# Fitting a nanobody to a DUF4440 protein

A surface that mixes small nonpolar side chains with charged ones poses a chemical problem. A binder must fit closely enough to exclude water, yet any polar group it buries needs a new partner. The site studied here is such a surface, on a DUF4440 domain-containing protein from Microbacterium testaceum.

Target sequence: MDTEAAWAAERALLRPDVRHDETALRTLLAPDFREFGQSGRAYDRNQMIAALLVSPGEDVPIHLSEQTTLPLGPDTVLLTYLLSHDGRLSRRSSVWRCADGEPRLVFHQGTSVGG

Starting nanobody: EVQLVESGGGLVQPGGSLRLSCAASGRTSSIKAMAWFRQAPGQEREFVAGISLTTYVELYADSVRGRFTNSRDNSKNTLYLQMNSLRAEDTAVYYCAATTTFNFSKMTRVEGYDYWGQGTLVTVSS

The two are predicted to dock like this:
Amino acid sequence: MDTEAAWAAERALLRPDVRHDETALRTLLAPDFREFGQSGRAYDRNQMIAALLVSPGEDVPIHLSEQTTLPLGPDTVLLTYLLSHDGRLSRRSSVWRCADGEPRLVFHQGTSVGG
Amino acid sequence: EVQLVESGGGLVQPGGSLRLSCAASGRTSSIKAMAWFRQAPGQEREFVAGISLTTYVELYADSVRGRFTNSRDNSKNTLYLQMNSLRAEDTAVYYCAATTTFNFSKMTRVEGYDYWGQGTLVTVSS
Repeated sequence: MDTEAAWAAERALLRPDVRHDETALRTLLAPDFREFGQSGRAYDRNQMIAALLVSPGEDVPIHLSEQTTLPLGPDTVLLTYLLSHDGRLSRRSSVWRCADGEPRLVFHQGTSVGG
Repeated sequence: EVQLVESGGGLVQPGGSLRLSCAASGRTSSIKAMAWFRQAPGQEREFVAGISLTTYVELYADSVRGRFTNSRDNSKNTLYLQMNSLRAEDTAVYYCAATTTFNFSKMTRVEGYDYWGQGTLVTVSS
């Protein structure tokens, strides 16, 4: 398991150019990917990609803090962190599977902090 | 076939900055990742910074994190390395490397790269 590869891939998914690149997204998101968004909406891979491709690409500073890495198995890791984006805070969790040297995001959930 | 040509090396004082360029030519559409390595006299070639061209995932050696930054010209297969806050221990020949068979587990390893440039010398000295 390569936890640095998982963190590098997590950071890549936060980049606007990656979030507007369907090929990169299909490489990084597992076929069985699921996300629960901050609004409570659930997304599969195709739904998430469609939503990202139409969203505004903004070059807004982001900051990650409180990073924690928890191995869940030989090829699987849970990442958690606090994300500051455009003055808004959210707690994030991501489950990455890193089989064959290819990190693939299996699950992501974001929860808003505060009101 | 892929050819890599580095440029931008030179003499700089400690604390200074340099920007290295790596221009790729040939069958550049097949390149999946590019990286910078460096080699000081009597030492093995060591990883400095790398980037996937398909996913834009970036990795940096601990010794340069926060000081060196990769960037790319989106219309070209040209990789730049912005080196800030240079130190004497950064003195080395810097090599650009590329691969068409990218694997994250080999991203920081010499064996992960198929094509190499000739190198550009960076000297950090008073």

Every structure and binding effect described here is predicted by computation, not measured. Residues are numbered sequentially along each chain, without an antibody numbering scheme. Each variant is compared with the parent sequence, the best design up to that point. At the outset, the nanobody has no reliably predicted placement on the target.

## E58W

Problem: What happens when the binder's Glu58, in CDR2, becomes tryptophan?

Solution: The variant is inferior by the score. A large aromatic ring offers more surface to bury than a carboxylate, but neither design docks convincingly, so no contacts explain the difference.

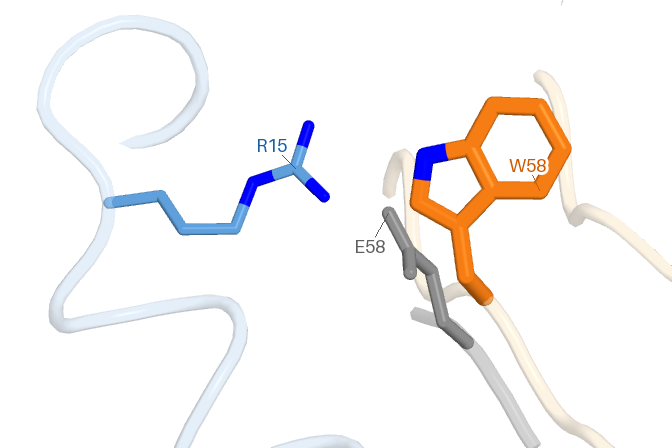
E58W near the target's Arg15, with the old side chain gray, the new one orange and target residues blue. Each close-up shows one of several predicted models, with close polar atoms joined by dashes; the description keeps to bonds found in a majority of the models.

## Y56T

Problem: How does the binder fare with threonine in place of Tyr56 in CDR2?

Solution: It is expected to be a weaker binder. Threonine keeps a hydroxyl but gives up the ring and its reach. The placement stays uncertain, so no particular contact can be blamed.

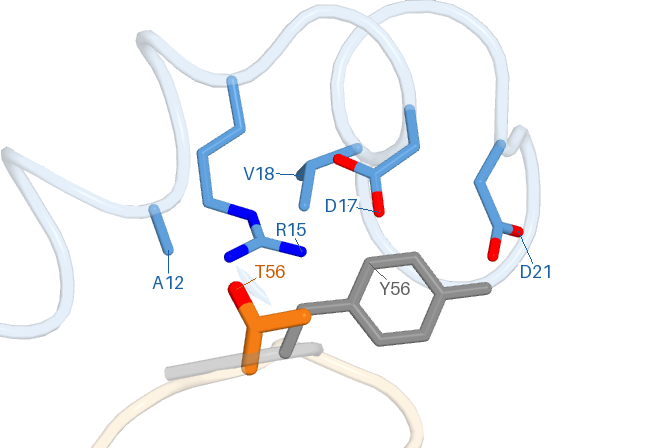
Y56T with the target's Ala12, Arg15, Asp17, Val18 and Asp21.

## Y56N

Problem: What if the same tyrosine becomes asparagine?

Solution: This variant is also inferior by the score, and still lacks a dependable pose. Two smaller polar replacements now rank below tyrosine, which hints that the ring is useful.

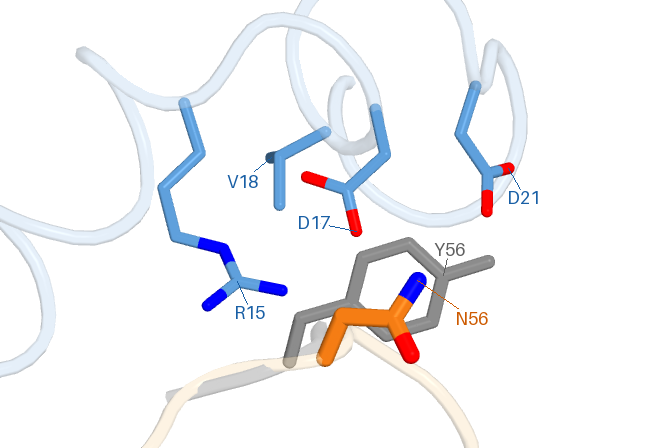
Y56N with the target's Arg15, Asp17, Val18 and Asp21.

## S105F

Problem: What follows from replacing the binder's Ser105, in CDR3, with phenylalanine?

Solution: A weaker binder is expected. The edit trades a small hydrogen-bonding group for a bulky nonpolar one, but with neither design firmly placed, the cause remains open.

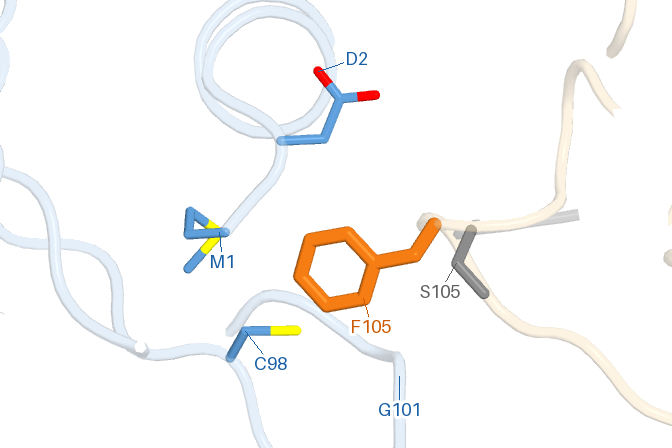
S105F with the target's Met1, Asp2, Cys98 and Gly101.

## F104R

Problem: How does arginine compare with Phe104 in the binder's CDR3?

Solution: By the score, it is inferior. A flexible cation replaces a rigid hydrophobic ring, and no trustworthy interface emerges to explain the result.

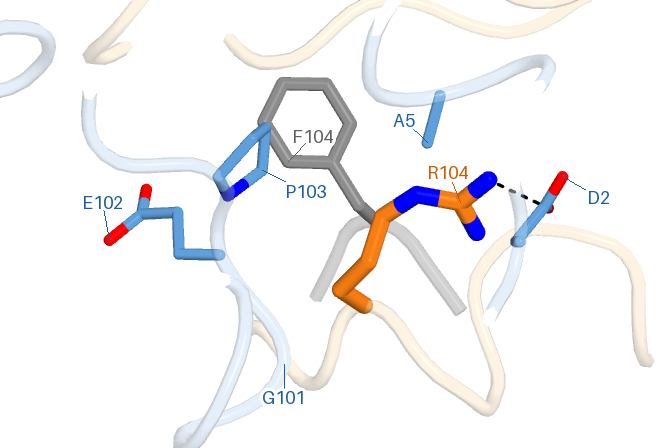
F104R with the target's Asp2, Ala5, Glu102 and Pro103.

## N103R

Problem: What does arginine do in place of the neighboring Asn103?

Solution: The variant is far superior by the score. Where the asparagine design has no settled pose, Arg103 lies against the target's Glu102 and forms a salt bridge with it. A long, positive side chain suits this acidic loop and plausibly anchors CDR3. N103R enters the parent sequence.

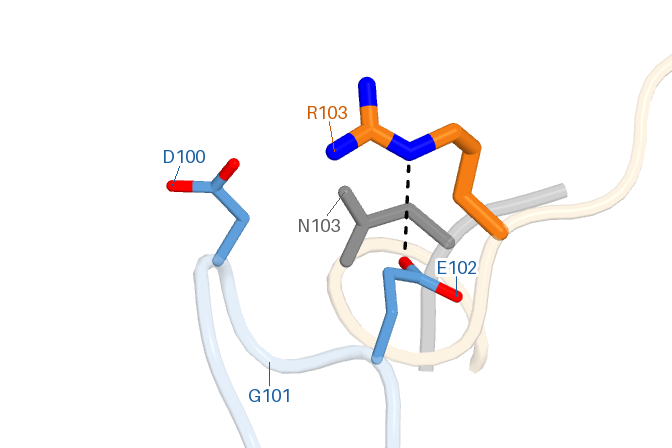
N103R with the target's Asp100, Gly101 and Glu102.

## V57H

Problem: With Arg103 in place, what is the effect of changing CDR2's Val57 to histidine?

Solution: A far weaker binder is expected. Valine rests on the target's helical Ala8 and Ala9, whereas with histidine the placement becomes unreliable. These alanines probably offer a polar ring neither room nor a side-chain hydrogen bond.

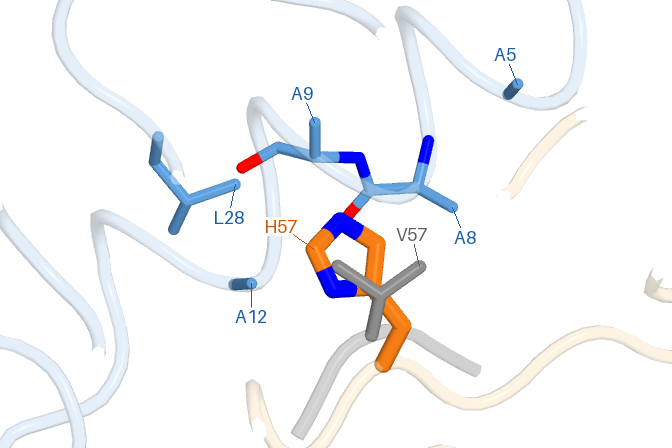
V57H with the target's Ala5, Ala8, Ala9, Ala12 and Leu28.

## T54R

Problem: How does the design respond when Thr54, in CDR2, becomes arginine?

Solution: It is inferior by the score. Threonine grazes the target's Asp21 and Ala24, while arginine brushes only Ala24 and gains no salt bridge. Elsewhere, the target's Glu102 loses its salt bridge to Arg103 and a backbone hydrogen bond with Ser105. The binder's Arg65 is no longer close to the target's like-charged Arg11, but that relief apparently cannot offset the losses in CDR3.

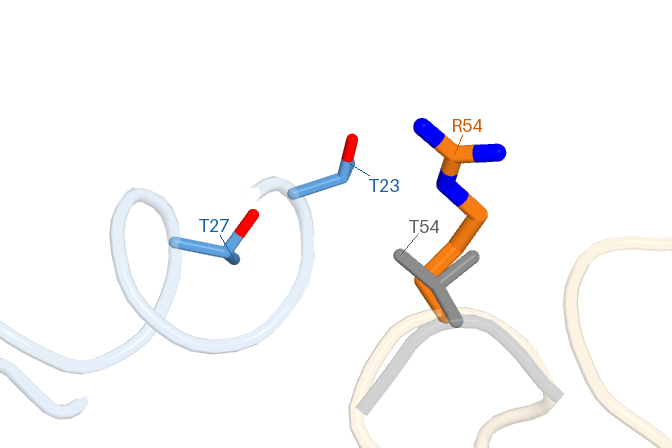
T54R with the target's Thr23 and Thr27.

## V57L

Problem: What happens if the binder's Val57 grows by one carbon, to leucine?

Solution: The variant is expected to bind more weakly. Leucine keeps valine's contacts with the target's Ala8 and Ala9 and also reaches Pro103. However, the binder's Leu59 leaves Ala8, and Ser105 loses a hydrogen bond to the target's Glu102. The extra bulk seems to displace its neighbors.

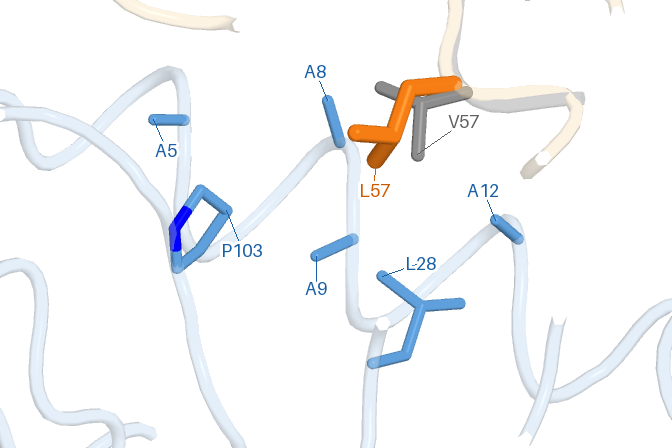
V57L with the target's Ala8, Ala9, Ala12 and Pro103.

## F104L

Problem: How does leucine perform in place of the binder's Phe104?

Solution: The two are about level by the score. Phenylalanine packs against the target's Glu102 and Pro103, and leucine against Ala5 and Pro103. Both make the backbone hydrogen bond to Glu102. The binder's Arg65 also parts from the target's Arg11. One hydrophobic group appears to stand in for another, and the parent sequence keeps Phe104.

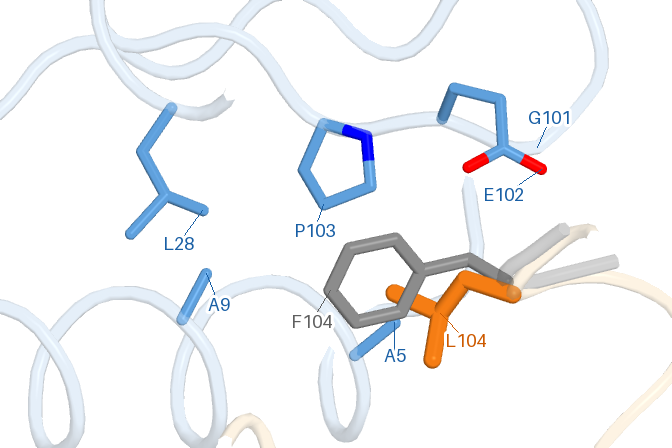
F104L with the target's Ala5, Ala9, Leu28, Glu102 and Pro103.

## V57R

Problem: What comes of putting arginine at the binder's position 57?

Solution: The result is far inferior by the score. Valine's fit against the target's Ala8 and Ala9 gives way to an uncertain pose. A long, charged side chain is likely hard to accommodate against these methyl groups.

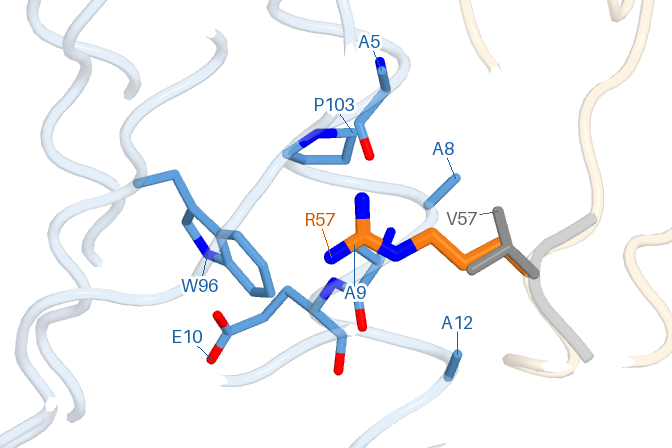
V57R laid onto the parent's pose, with the target's Ala8, Ala9, Glu10, Ala12 and Trp96.

## T99G

Problem: What is the effect of turning Thr99, in the binder's CDR3, into glycine?

Solution: A stronger binder is expected. Neither residue makes a lasting contact with the target, so the effect is presumably indirect. Phe104 gains packing on the target's Ala9, and the binder's Arg65 no longer sits near the target's Arg11. Glycine's backbone freedom may let the loop settle more comfortably. T99G joins N103R in the parent sequence.

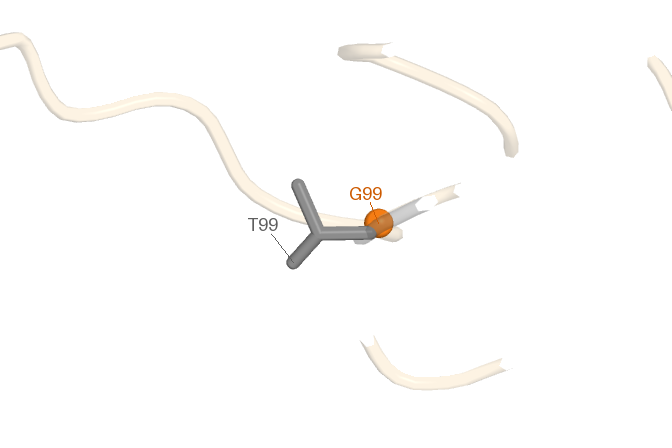
T99G, with no target residue close enough to be drawn.

## F104Y

Problem: What happens when a hydroxyl is added to the binder's Phe104, making tyrosine?

Solution: The variant is far inferior by the score. Phenylalanine now touches the target's Ala9, Leu28, Glu102 and Pro103. Tyrosine keeps the last two and the backbone hydrogen bond to Glu102, but exchanges Ala9 and Leu28 for Ala5. The hydroxyl is probably ill suited to this nonpolar patch.

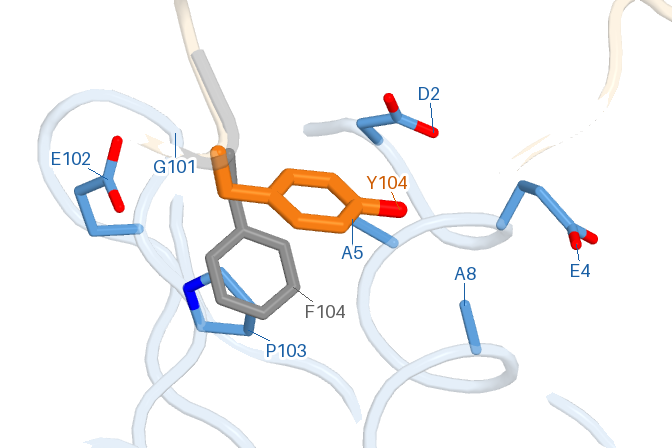
F104Y with the target's Ala5, Ala8, Glu102 and Pro103.

## L59F

Problem: How does the design fare when Leu59, in CDR2, becomes phenylalanine?

Solution: It is expected to be a weaker binder. Leucine lies against both Glu4 and Ala8 of the target, while phenylalanine retains only Ala8. The flat ring may follow the helix surface less well than a branched chain does.

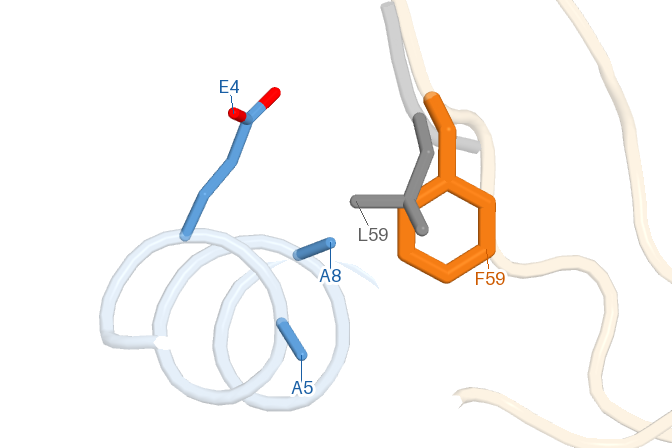
L59F with the target's Glu4, Ala5 and Ala8.

## F104I

Problem: How does isoleucine compare with the binder's Phe104?

Solution: The score is essentially unchanged. Isoleucine keeps the contact with the target's Pro103 and the backbone hydrogen bond to Glu102, but packs on Ala5 instead of Ala9, Leu28 and Glu102. In CDR2, Thr55 gains contact with the target's Ala24, while Tyr56 loses a hydrogen bond to Asp21. As with leucine, aromaticity seems dispensable. Phe104 stays.

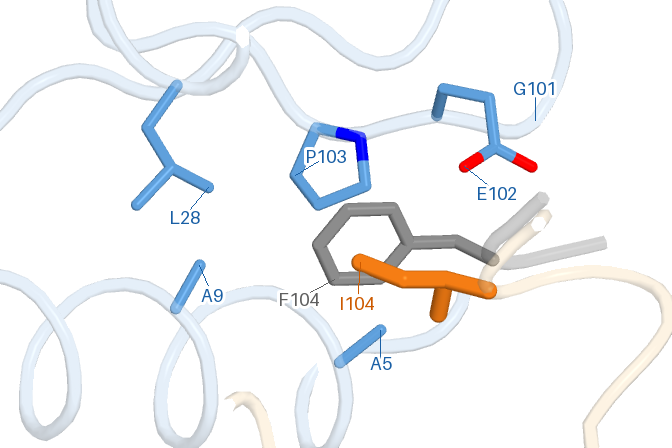
F104I with the target's Ala5, Ala9, Leu28, Glu102 and Pro103.

## V57A

Problem: What follows from shortening the binder's Val57 to alanine?

Solution: The variant is superior by the score. Of valine's two target partners, Ala8 and Ala9, alanine touches only Ala8. Meanwhile Phe104 gains the target's Ala5 and stops packing on Glu102. A smaller side chain may let the binder sit more snugly on the helix. V57A is carried into the parent sequence.

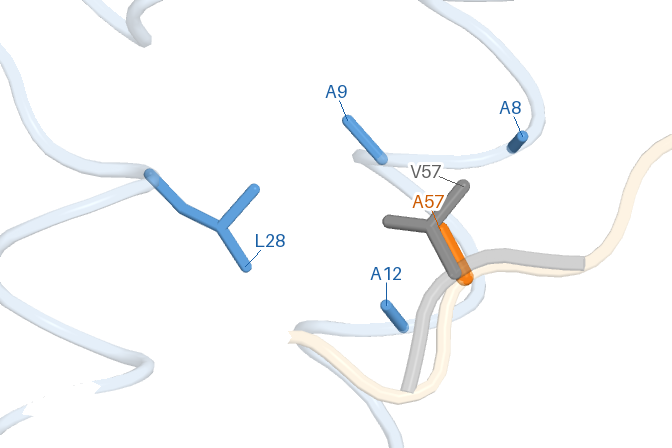
V57A with the target's Ala8, Ala9, Ala12 and Leu28.

## A57L

Problem: What does leucine do at position 57 now that the parent carries Ala57 and Gly99?

Solution: It is expected to make a far weaker binder. Leucine extends alanine's contact with the target's Ala8 to Ala9 and Ala12, but the binder's Phe104 loses Ala9 and Leu28. The two side chains appear to compete for space, so one's gain is the other's loss.

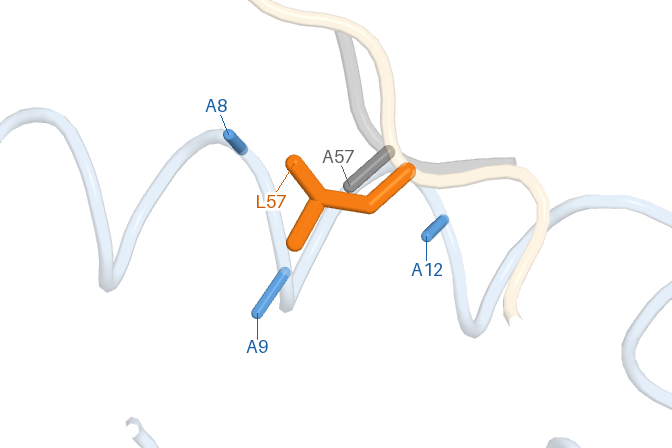
A57L with the target's Ala8, Ala9 and Ala12.

## F104Y with Ala57

Problem: How does tyrosine at the binder's position 104 fare alongside Ala57?

Solution: Again it is far inferior by the score. Tyrosine preserves phenylalanine's packing on the target's Ala5, Ala9, Leu28 and Pro103, as well as the backbone hydrogen bond to Glu102. The binder's Arg65 comes near the target's Arg11 again, but these contacts hardly explain so large a drop. The cost of taking an unpaired hydroxyl out of water is a plausible reason for both tyrosine results.

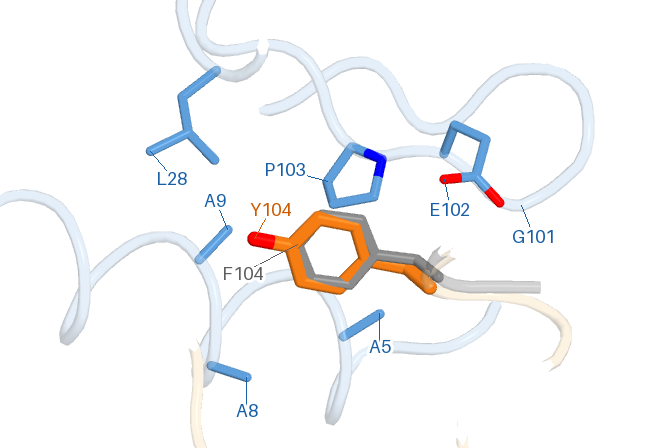
F104Y with the target's Ala5, Ala8, Ala9, Leu28, Glu102 and Pro103.

## The resulting design

The best design carries V57A, T99G and N103R. It is far superior to the start by the score, and its interface is predicted with confidence.

Final sequence: EVQLVESGGGLVQPGGSLRLSCAASGRTSSIKAMAWFRQAPGQEREFVAGISLTTYAELYADSVRGRFTNSRDNSKNTLYLQMNSLRAEDTAVYYCAAGTTFRFSKMTRVEGYDYWGQGTLVTVSS

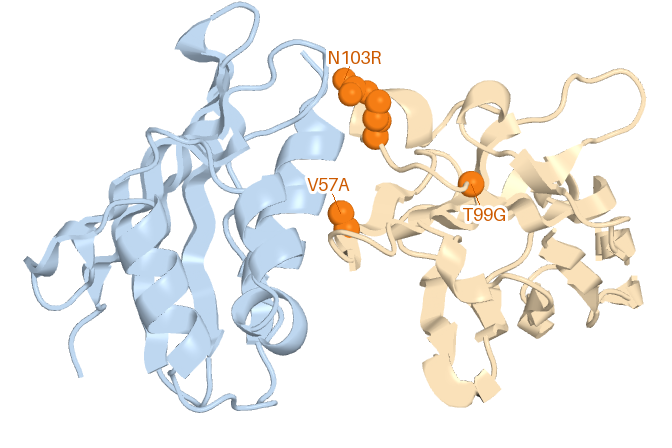
The whole final complex, with the target pale blue, the binder pale orange and the side chains that differ from the start as orange spheres.

## What this target wants from a binder

The predictions favor a positive side chain facing the target's acidic loop. In the final model, the binder's Arg103 forms salt bridges with Asp100 and Glu102, while Ser105 rests on Gly101 and hydrogen bonds to Glu102. Beside them, position 104 does best with a purely hydrophobic residue. Phenylalanine covers the target's Ala5, Ala9, Leu28 and Pro103, and leucine and isoleucine rank about equally where tried. Glycine is favored at 99, away from the interface.

In CDR2, the predictions favor a very small residue at 57 and leucine at 59, both against the target's Ala8. Tyr56 spans the target's Arg15, Asp17 and Val18, and Thr55 meets Thr27 and Leu28. In the framework, Arg65 pairs with the target's Glu4, which also lies near the binder's like-charged Asp62, though no edit tests these two positions.

The predictions argue against anything larger than valine at 57, tyrosine at 104, phenylalanine at 59 and arginine at 54. Smaller polar residues at 56, tryptophan at 58, arginine at 104 and phenylalanine at 105 also rank lower, though only in designs with uncertain poses. Overall, they favor a charge placed where it has a partner, and hydrophobic groups that leave their neighbors room.